# Variants of a nanobody against the repressor KstR2

A helical tryptophan, with aliphatic side chains and glutamates nearby, marks the site studied here on KstR2, an HTH-type transcriptional repressor from Actinomycetes. Nothing below was measured: every structure and every effect on binding is a prediction.

Target sequence: MQVHRQNLYACPVPKLVDHDVRRREIAQAVWAVIAERGIEGVTLRSVAAEAGVSVGRIQHYYASREELVRDSCRELLKAATQRFEAVDDTTPVEKLRRLVLGRIPATPEFAIGTSIWLAYEAKSVDDPVIAELVQRGHAGGVQEAAALLSECGVADASAVALRLMATAEGLAIRVLVGGLEPRGATELLENLIAEVLPG

Starting nanobody (VHH, 121 residues): QWQLVESGGGLVQAGGSLRLSCTASGRISISNDMGWYRQTAGNEREWVAFILRSGLKMYADSVKGRFTISRDNAKNTVYLQMNSLKPEDTAVYYCARAEMGPSPFELKAYWGQGTPVTVSS

Computed backbone of the complex, before any changes:
């Protein structure tokens, strides 16, 4: 979103706190709590401690634990989109490979990030707001893959995109829990990508 | 204050073994996400092995099958068993405690002082 800070007009006064910046800082604390203690460890108190602020400061933005968790999920989707868009790729095939293979948590940071996402997926079973957010995240990935497949000349791009992305996401879980090596998952996906691309 | 103290490095011939130890002191626990990085002269530090708080172990491709990470919570210690050492494993090895970076896809690592490992051919 456009930074909605106002310019300071008359004298050197402290900048107004940008609500979007504060929400991102609180979301970062939520993700850290999830990574350390799981989603069950998220409370207004634990997040305040992690962020180095008072509980009252958190309560300014969120009336309940549920709202705190929900907004952190929204912020995670924003962060994931920003990360994908920041990478400078040269071809649609390379963008597609990055999108599909990038689901596999082959490094510690991606494994930790995937575990946070999986916590929201599990929560979606009993929180309809989180369910909608998770569905939106899944659909966004499929839509991006479909656009790239169309650029690569693949017919039936939407159905192929769904198969690629669902397979990648399922393999990611198997890697994360320790039943499949990242290289093994990557090889399976490379073969699937090769099967769907022309020539 | 808290600190990570690495030990167990040294000189070893190719094919040999070393066990590195990392003991956490102060108020920190090693039951969180912990790992080992290494750095050769003129290069950036690279991750080598991690043990996540779930117990999941991850290894860089260059060390899989040769290195094993483990931890002993009672001793507040993380270990890196390095077998079948090669000259290219020569580096300073750093114990690291991972914390969240600015996004859930970035890590911020806090380092120990490092322990040098030299593998002669």
């Amino acid at each position: 979103m456009q930074v909605h800070r106002q310019n300071l007009y008359a004298c050197p006064v402290p900048k107004l706190v940008d609500h979007d910046v504060r929400r991102r800082e609180i979301a970062q604390a939520v993700w850290a709590v999830i990574a350390e203690r799981g989603i069950e460890g998220v409370t207004l108190r634990s997040v305040a401690a992690e962020a180095g602020v008072s509980v009252g400061r958190i309560q300014h933005y969120y009336a309940s634990r549920e709202e705190l968790v929900r907004d952190s999920c929204r912020e995670l989707l924003k962060a994931a989109t920003q990360r994908f868009e920041a990478v400078d790729d040269t071809t649609p095939v390379e963008k597609l490979r990055r999108l599909v293979l990038g689901r596999i948590p082959a490094t510690p940071e991606f494994a930790i990030g995937t575990s946070i996402w999986l916590a929201y997926e599990a929560k979606s079973v009993d929180d309809p707001v989180i369910a909608e957010l998770v569905q939106r995240g899944h659909a966004g990935g499929v839509q991006e893959a479909a656009a790239l497949l169309s650029e690569c000349g693949v017919a039936d791009a939407s159905a192929v995109a769904l198969r690629l992305m669902a397979t990648a996401e399922g393999l990611a879980i198997r890697v994360l829990v320790g039943g499949l090596e990242p290289r093994g998952a990557t090889e399976l996906l490379e073969n699937l990508i090769a099967e769907v691309l022309p020539g | 204050q808290w600190q990570l103290v690495e030990s167990g490095g040294g000189l070893v011939q190719a094919g040999g073994s070393l066990r590195l130890s990392c003991t956490a002191s102060g108020r920190i626990s090693i039951s969180n996400d912990m790992g080992w990085y290494r750095q050769t002269a003129g290069n950036e530090r690279e991750w080598v092995a991690f043990i996540l708080r779930s117990g999941l172990k991850m290894y860089a491709d260059s060390v899989k099958g040769r290195f094993t990470i483990s931890r002993d919570n009672a001793k507040n210690t993380v270990y890196l068993q390095m077998n079948s050492l090669k000259p290219e494993d020569t580096a300073v090895y750093y114990c690291a405690r991972a914390e969240m970076g600015p996004s859930p896809f970035e890590l911020k690592a806090y380092w120990g002082q490092g322990t040098p490992v030299t593998v002669s051919s």

Numbering runs sequentially along each chain, without an antibody scheme. All mutations were in the binder, and each variant was compared with the parent sequence, meaning the best design at that point.

## Met100 to Val

Predicted affinity following Met100 to Val turned out higher. In CDR3, methionine had rested against target Trp31, Ala32, Ala35 and Ile116, whereas valine reached only Trp31 and Ala32. The shorter reach does not itself explain the gain, although a rigid, branched side chain may cost less to immobilize. Val100 was carried forward.

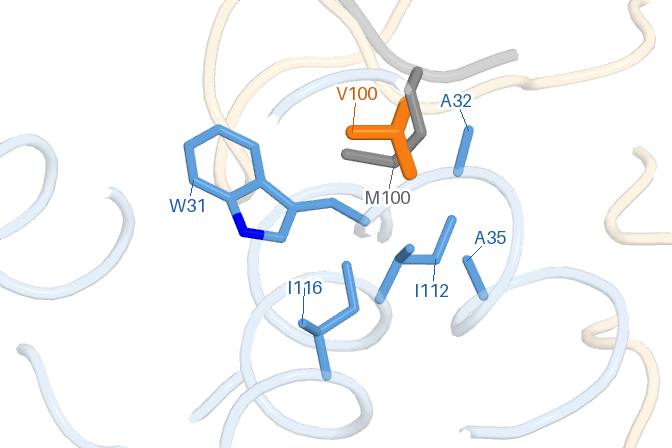
Met100 to Val, with the old side chain gray, the new one orange, and target residues, including Trp31, Ala32, Ala35 and Ile116, blue. Each close-up shows one of several predicted models, with close polar atoms joined by dashes; the text counts only contacts that most of the models share.

## Arg53 to Tyr

Predicted affinity for the Arg53 to Tyr variant went down sharply. This CDR2 arginine had hydrogen-bonded to the backbone of target Ala35 and Glu36. Tyrosine lay against target Glu36 and Arg37 without those bonds, and a new contact between binder Leu52 and target Ile112 evidently did not compensate. Arg53 was retained.

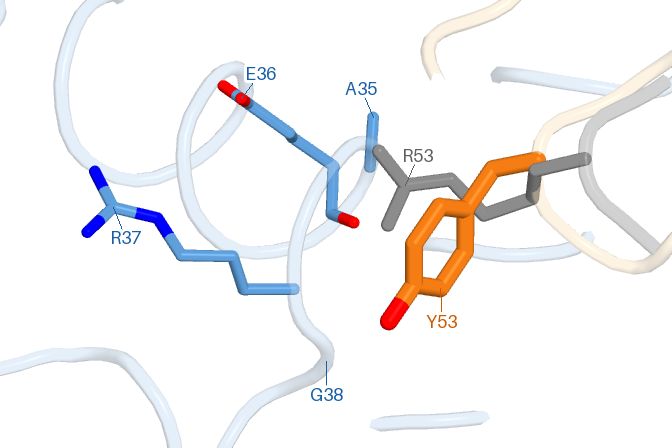
Arg53 to Tyr beside target Ala35, Glu36 and Arg37.

## Ala109 to His

In the model, binding after Ala109 to His moved upward relative to the parent sequence. Neither residue at this CDR3 position touched the target consistently. Elsewhere, binder Leu52 gained contact with target Ile112, and the backbone of binder Val100 hydrogen-bonded to target Gln28, so the benefit may have been indirect. His109 was carried forward.

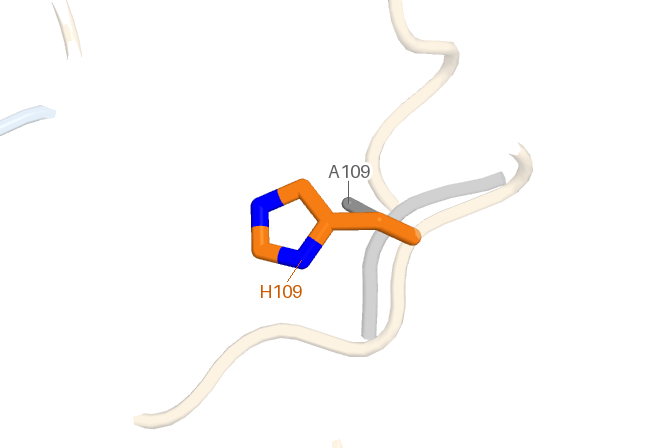
Ala109 to His, with no target residue near enough to draw.

## Arg53 to Gly and Leu107 to Ser

Weaker binding was computed for Arg53 to Gly with Leu107 to Ser. Glycine gave up the arginine's hydrogen bonds to the backbone of target Ile34, Ala35 and Glu36. In CDR3, leucine had covered target Pro108, Glu109 and Ile112, while serine met only Glu109. Either loss could have contributed, and neither mutation was kept.

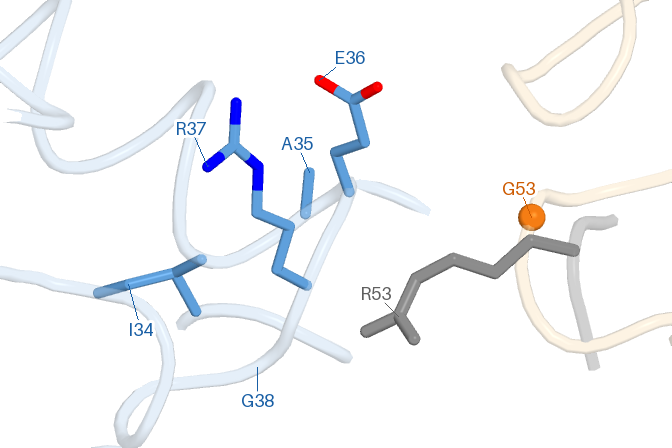
Arg53 to Gly beside target Ile34, Ala35 and Glu36.

## Leu56 to Phe and Phe105 to Pro

Were the binder to take on Leu56 to Phe and Phe105 to Pro, the expected result would be a large loss of binding. CDR2 position 56 shifted from target Leu176 to Val177 and Gly178. In CDR3, Phe105 had lain against target Arg83, Phe110 and Gly113; proline exchanged the Gly113 contact for Glu109. Proline removes the aromatic face and restricts the backbone, but its effect could not be separated from the added bulk at position 56. The parent sequence stood.

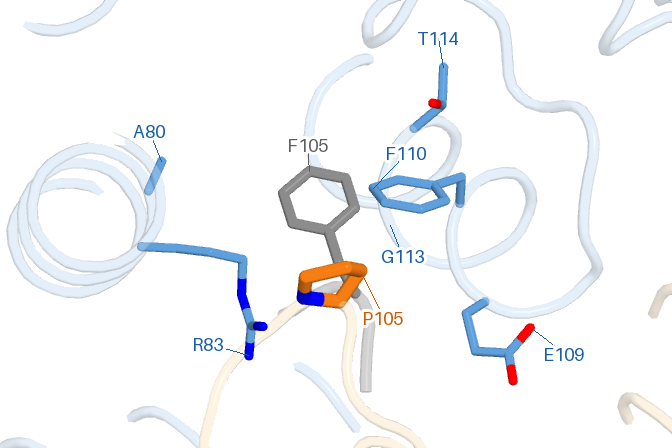
Phe105 to Pro among target Arg83, Glu109, Phe110 and Gly113.

## Arg53 to Ser

With Arg53 changed to Ser, the binder was predicted to grip the target far more loosely than the parent sequence did. It could not be placed reliably, so its contacts were unknown. Serine is probably too short to reach the target backbone from Ile34 to Glu36, where a helix ends and its free carbonyls would suit arginine's charged hydrogen-bond donors. The mutation was dropped.

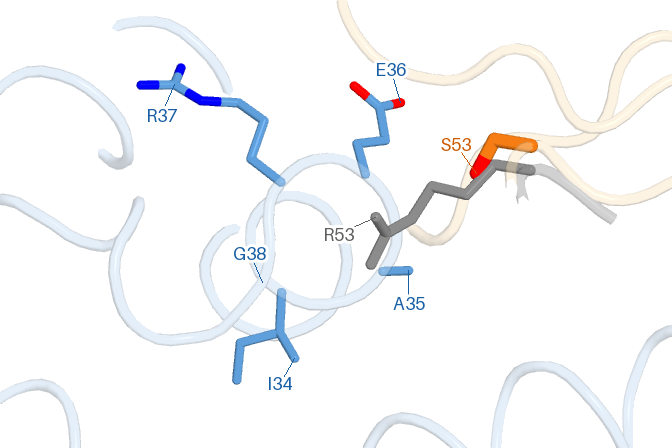
Arg53 to Ser, overlaid on the parent's pose, near target Ile34, Ala35 and Glu36.

## Phe105 to Tyr

Modelled affinity following Phe105 to Tyr turned out about the same. Tyrosine preserved the contacts with target Arg83, Phe110 and Gly113 and added Ala80. Backbone hydrogen bonding to target Gln28 moved from binder Val100 and Gly101 to Pro102. The shared aromatic ring apparently did the work, with little to gain from a hydroxyl. Phe105 remained.

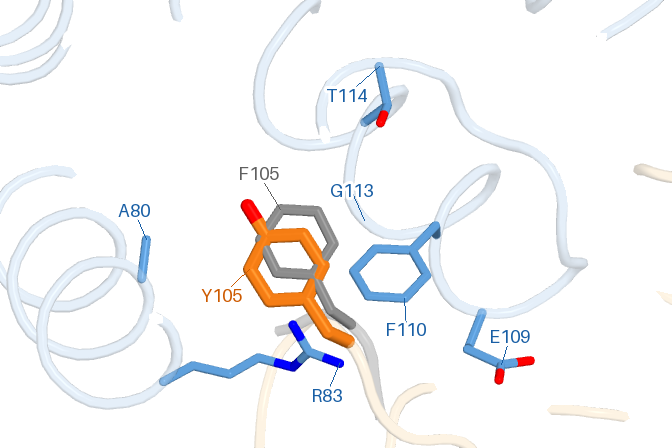
Phe105 to Tyr among target Ala80, Arg83, Phe110 and Gly113.

## Met58 to Gln and Ser103 to Met

Predicted affinity for the variant combining Met58 to Gln and Ser103 to Met fell steeply, and no dependable binding arrangement emerged. In the parent, CDR2 Met58 had spanned target Ala106, Thr107, Pro108 and Ala111, while CDR3 Ser103 only grazed target Trp31 and Ala79. A polar amide may suit the former, largely nonpolar patch poorly, or methionine may crowd the latter. Both mutations were discarded.

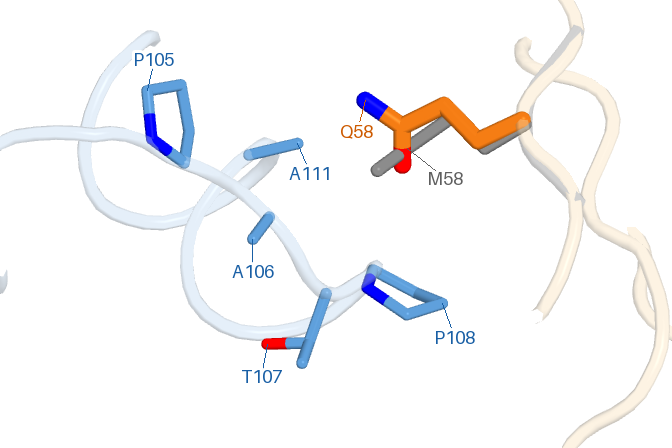
Met58 to Gln, overlaid on the parent's pose, near target Ala106, Thr107, Pro108 and Ala111.

## Asn32 to Val and Phe105 to Lys

According to the model, binding after Asn32 to Val and Phe105 to Lys moved far downward. In CDR1, valine touched target Glu36 as asparagine had. Lysine kept contact with target Arg83 and Phe110, lost Gly113 and hydrogen-bonded to the backbone of Gly102. It also put a positive charge beside target Arg83. Repulsion and loss of the ring were plausible causes, though neither mutation was tested alone. The pair was not kept.

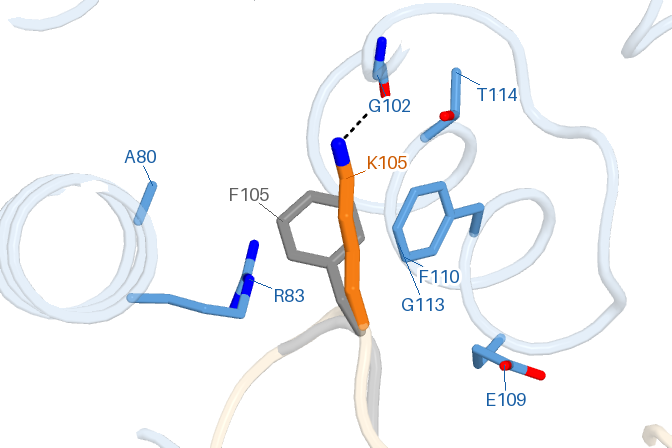
Phe105 to Lys among target Arg83, Gly102, Phe110 and Gly113.

## Glu106 to Arg

The computed result for Glu106 to Arg was weaker binding. This CDR3 glutamate had only brushed target Glu109, whereas arginine came close to target Arg83, suggesting charge repulsion. Binder framework residue Trp47 also lost its contact with target Thr107. Glu106 was retained.

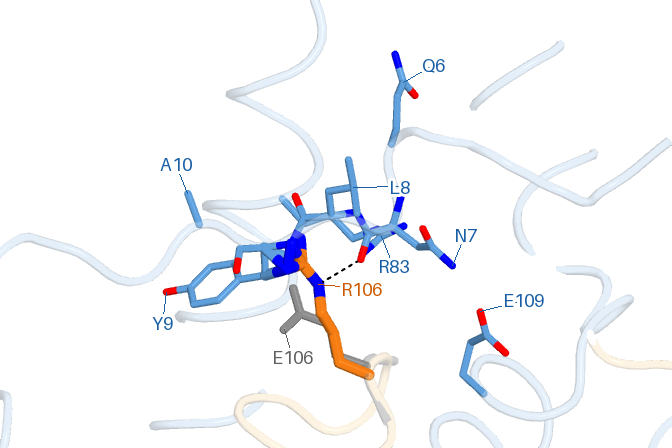
Glu106 to Arg with target Arg83, Glu109 and the stretch from Gln6 to Ala10.

## Arg97 to Tyr and Phe105 to Gln

Adopting Arg97 to Tyr and Phe105 to Gln would, by prediction, bring a large loss of binding. The variant's position on the target was uncertain. The mutations removed both the charge through which CDR3 Arg97 formed a salt bridge with target Glu36 and the ring that lay against target Arg83, Phe110 and Gly113. Their shares of the loss were unresolved, and the parent sequence stood.

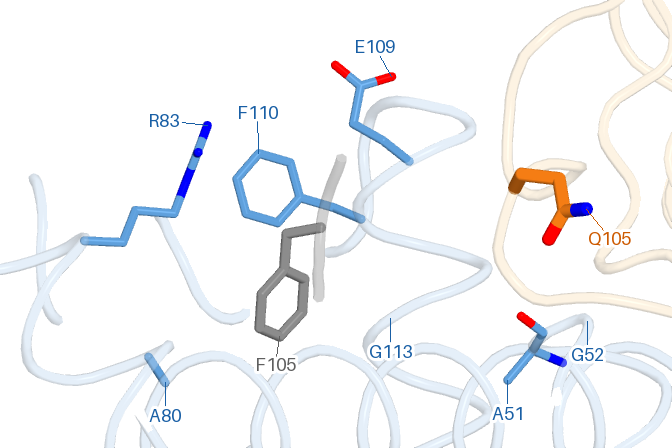
Phe105 to Gln, overlaid on the parent's pose, near target Arg83, Phe110 and Gly113.

## Asn32 to Gly and Glu99 to Lys

Once Asn32 to Gly and Glu99 to Lys were made, the binder was expected to grip the target more tightly than the parent sequence did. CDR3 Glu99 had sat near the like charges of target Glu36 and Glu50. Lysine touched them only lightly, suggesting relief of repulsion more than a firm salt bridge. Glycine lost the asparagine's contact with target Glu36, and binder Asp33 now lay near that same acid. Neither mutation could be credited alone, and both were carried forward.

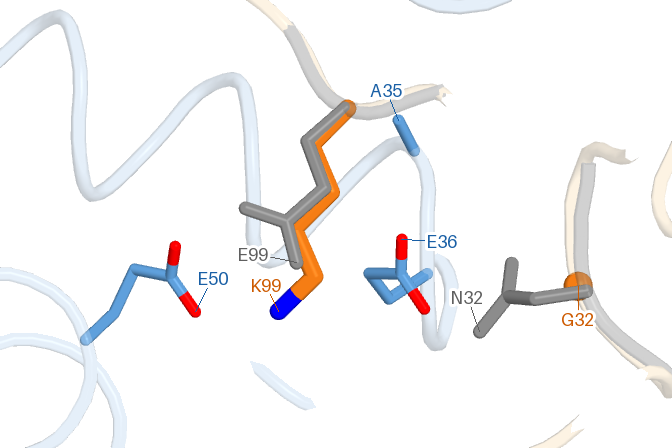
Glu99 to Lys and Asn32 to Gly near target Ala35, Glu36 and Glu50.

## Arg53 to Lys and Met58 to Val

Computed affinity following Arg53 to Lys and Met58 to Val turned out lower. Lysine kept the hydrogen bond to the backbone of target Ala35 but lost the one to Glu36, along with contact to Arg37. Valine reached only target Pro108, giving up Ala106, Thr107 and Ala111. Conserving charge and hydrophobicity thus seemed insufficient for this pair, which was dropped.

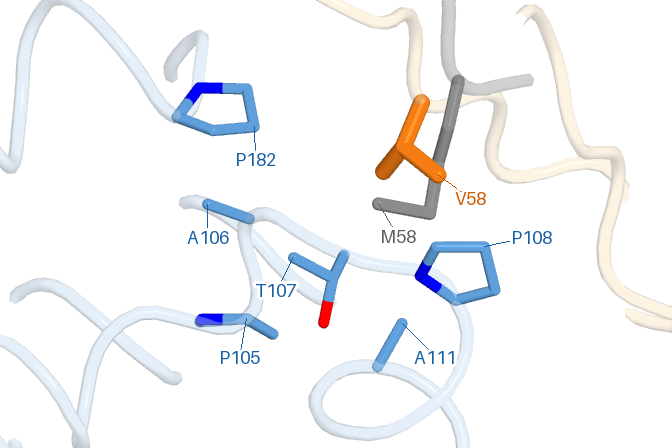
Met58 to Val beside target Ala106, Thr107, Pro108 and Ala111.

## Glu106 to Thr

Predicted affinity for the Glu106 to Thr variant stayed about the same. The glancing contact with target Glu109 disappeared, as did contact between binder Pro104 and target Leu76. The acid therefore appeared dispensable, and the earlier penalty at this position probably came from introducing arginine. The parent sequence kept Glu106.

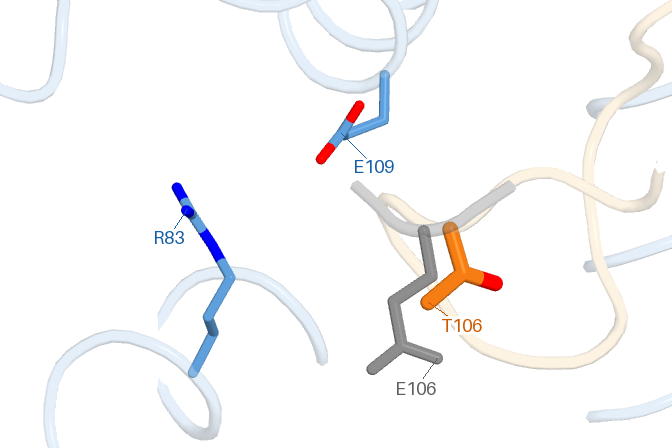
Glu106 to Thr near target Arg83 and Glu109.

## Pro102 to Thr

Modelled binding after Pro102 to Thr moved neither appreciably up nor down. Both residues hydrogen-bonded to target Gln28 through the CDR3 backbone, which may explain why the side chain mattered little. Pro102 was retained.

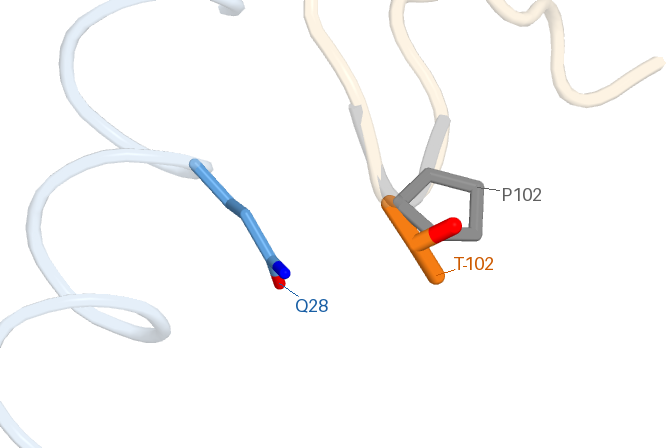
Pro102 to Thr beside target Gln28.

## The resulting design

The best design carried Asn32 to Gly, Glu99 to Lys, Met100 to Val and Ala109 to His. Its predicted binding was far better than that of the starting nanobody, and its interface was modelled with confidence.

Final sequence: QWQLVESGGGLVQAGGSLRLSCTASGRISISGDMGWYRQTAGNEREWVAFILRSGLKMYADSVKGRFTISRDNAKNTVYLQMNSLKPEDTAVYYCARAKVGPSPFELKHYWGQGTPVTVSS

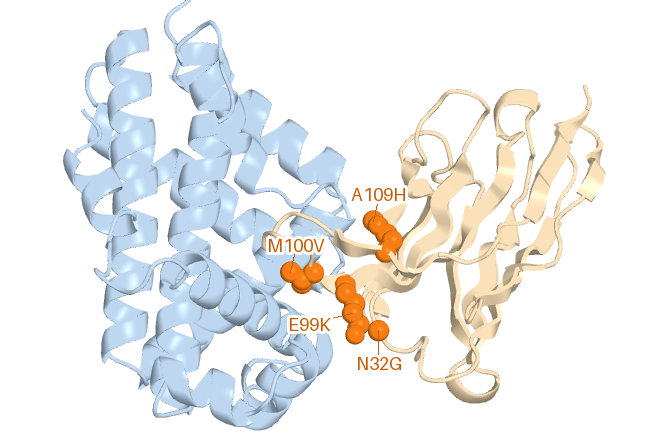
The whole final complex, with the target pale blue, the binder pale orange, and side chains that differ from the start as orange spheres.

## What the predictions favored against KstR2

Around target Glu36, the predictions favored positive charge and hydrogen-bond donors. Binder Arg53, bonded to the target backbone, had the clearest support, since tyrosine or serine alone was very costly. Binder Arg97 supplied a salt bridge, and lysine was preferred to glutamate at position 99, at least alongside Gly32.

Elsewhere they favored well-fitted nonpolar side chains: compact Val100 against target Trp31, long Met58 and Leu107 around target Pro108, and phenylalanine or tyrosine at position 105 against target Arg83 and Phe110. The losses at binder positions 58, 97, 105 and 107 all came from paired mutations, so those preferences are less certain. Binder His109 helped without steady contact, and positions 102 and 106 tolerated threonine.

The predictions argued against replacing binder Arg53, making the nonpolar contacts around target Pro108 shorter or more polar, removing the aromatic ring at binder position 105, and placing positive charge near target Arg83.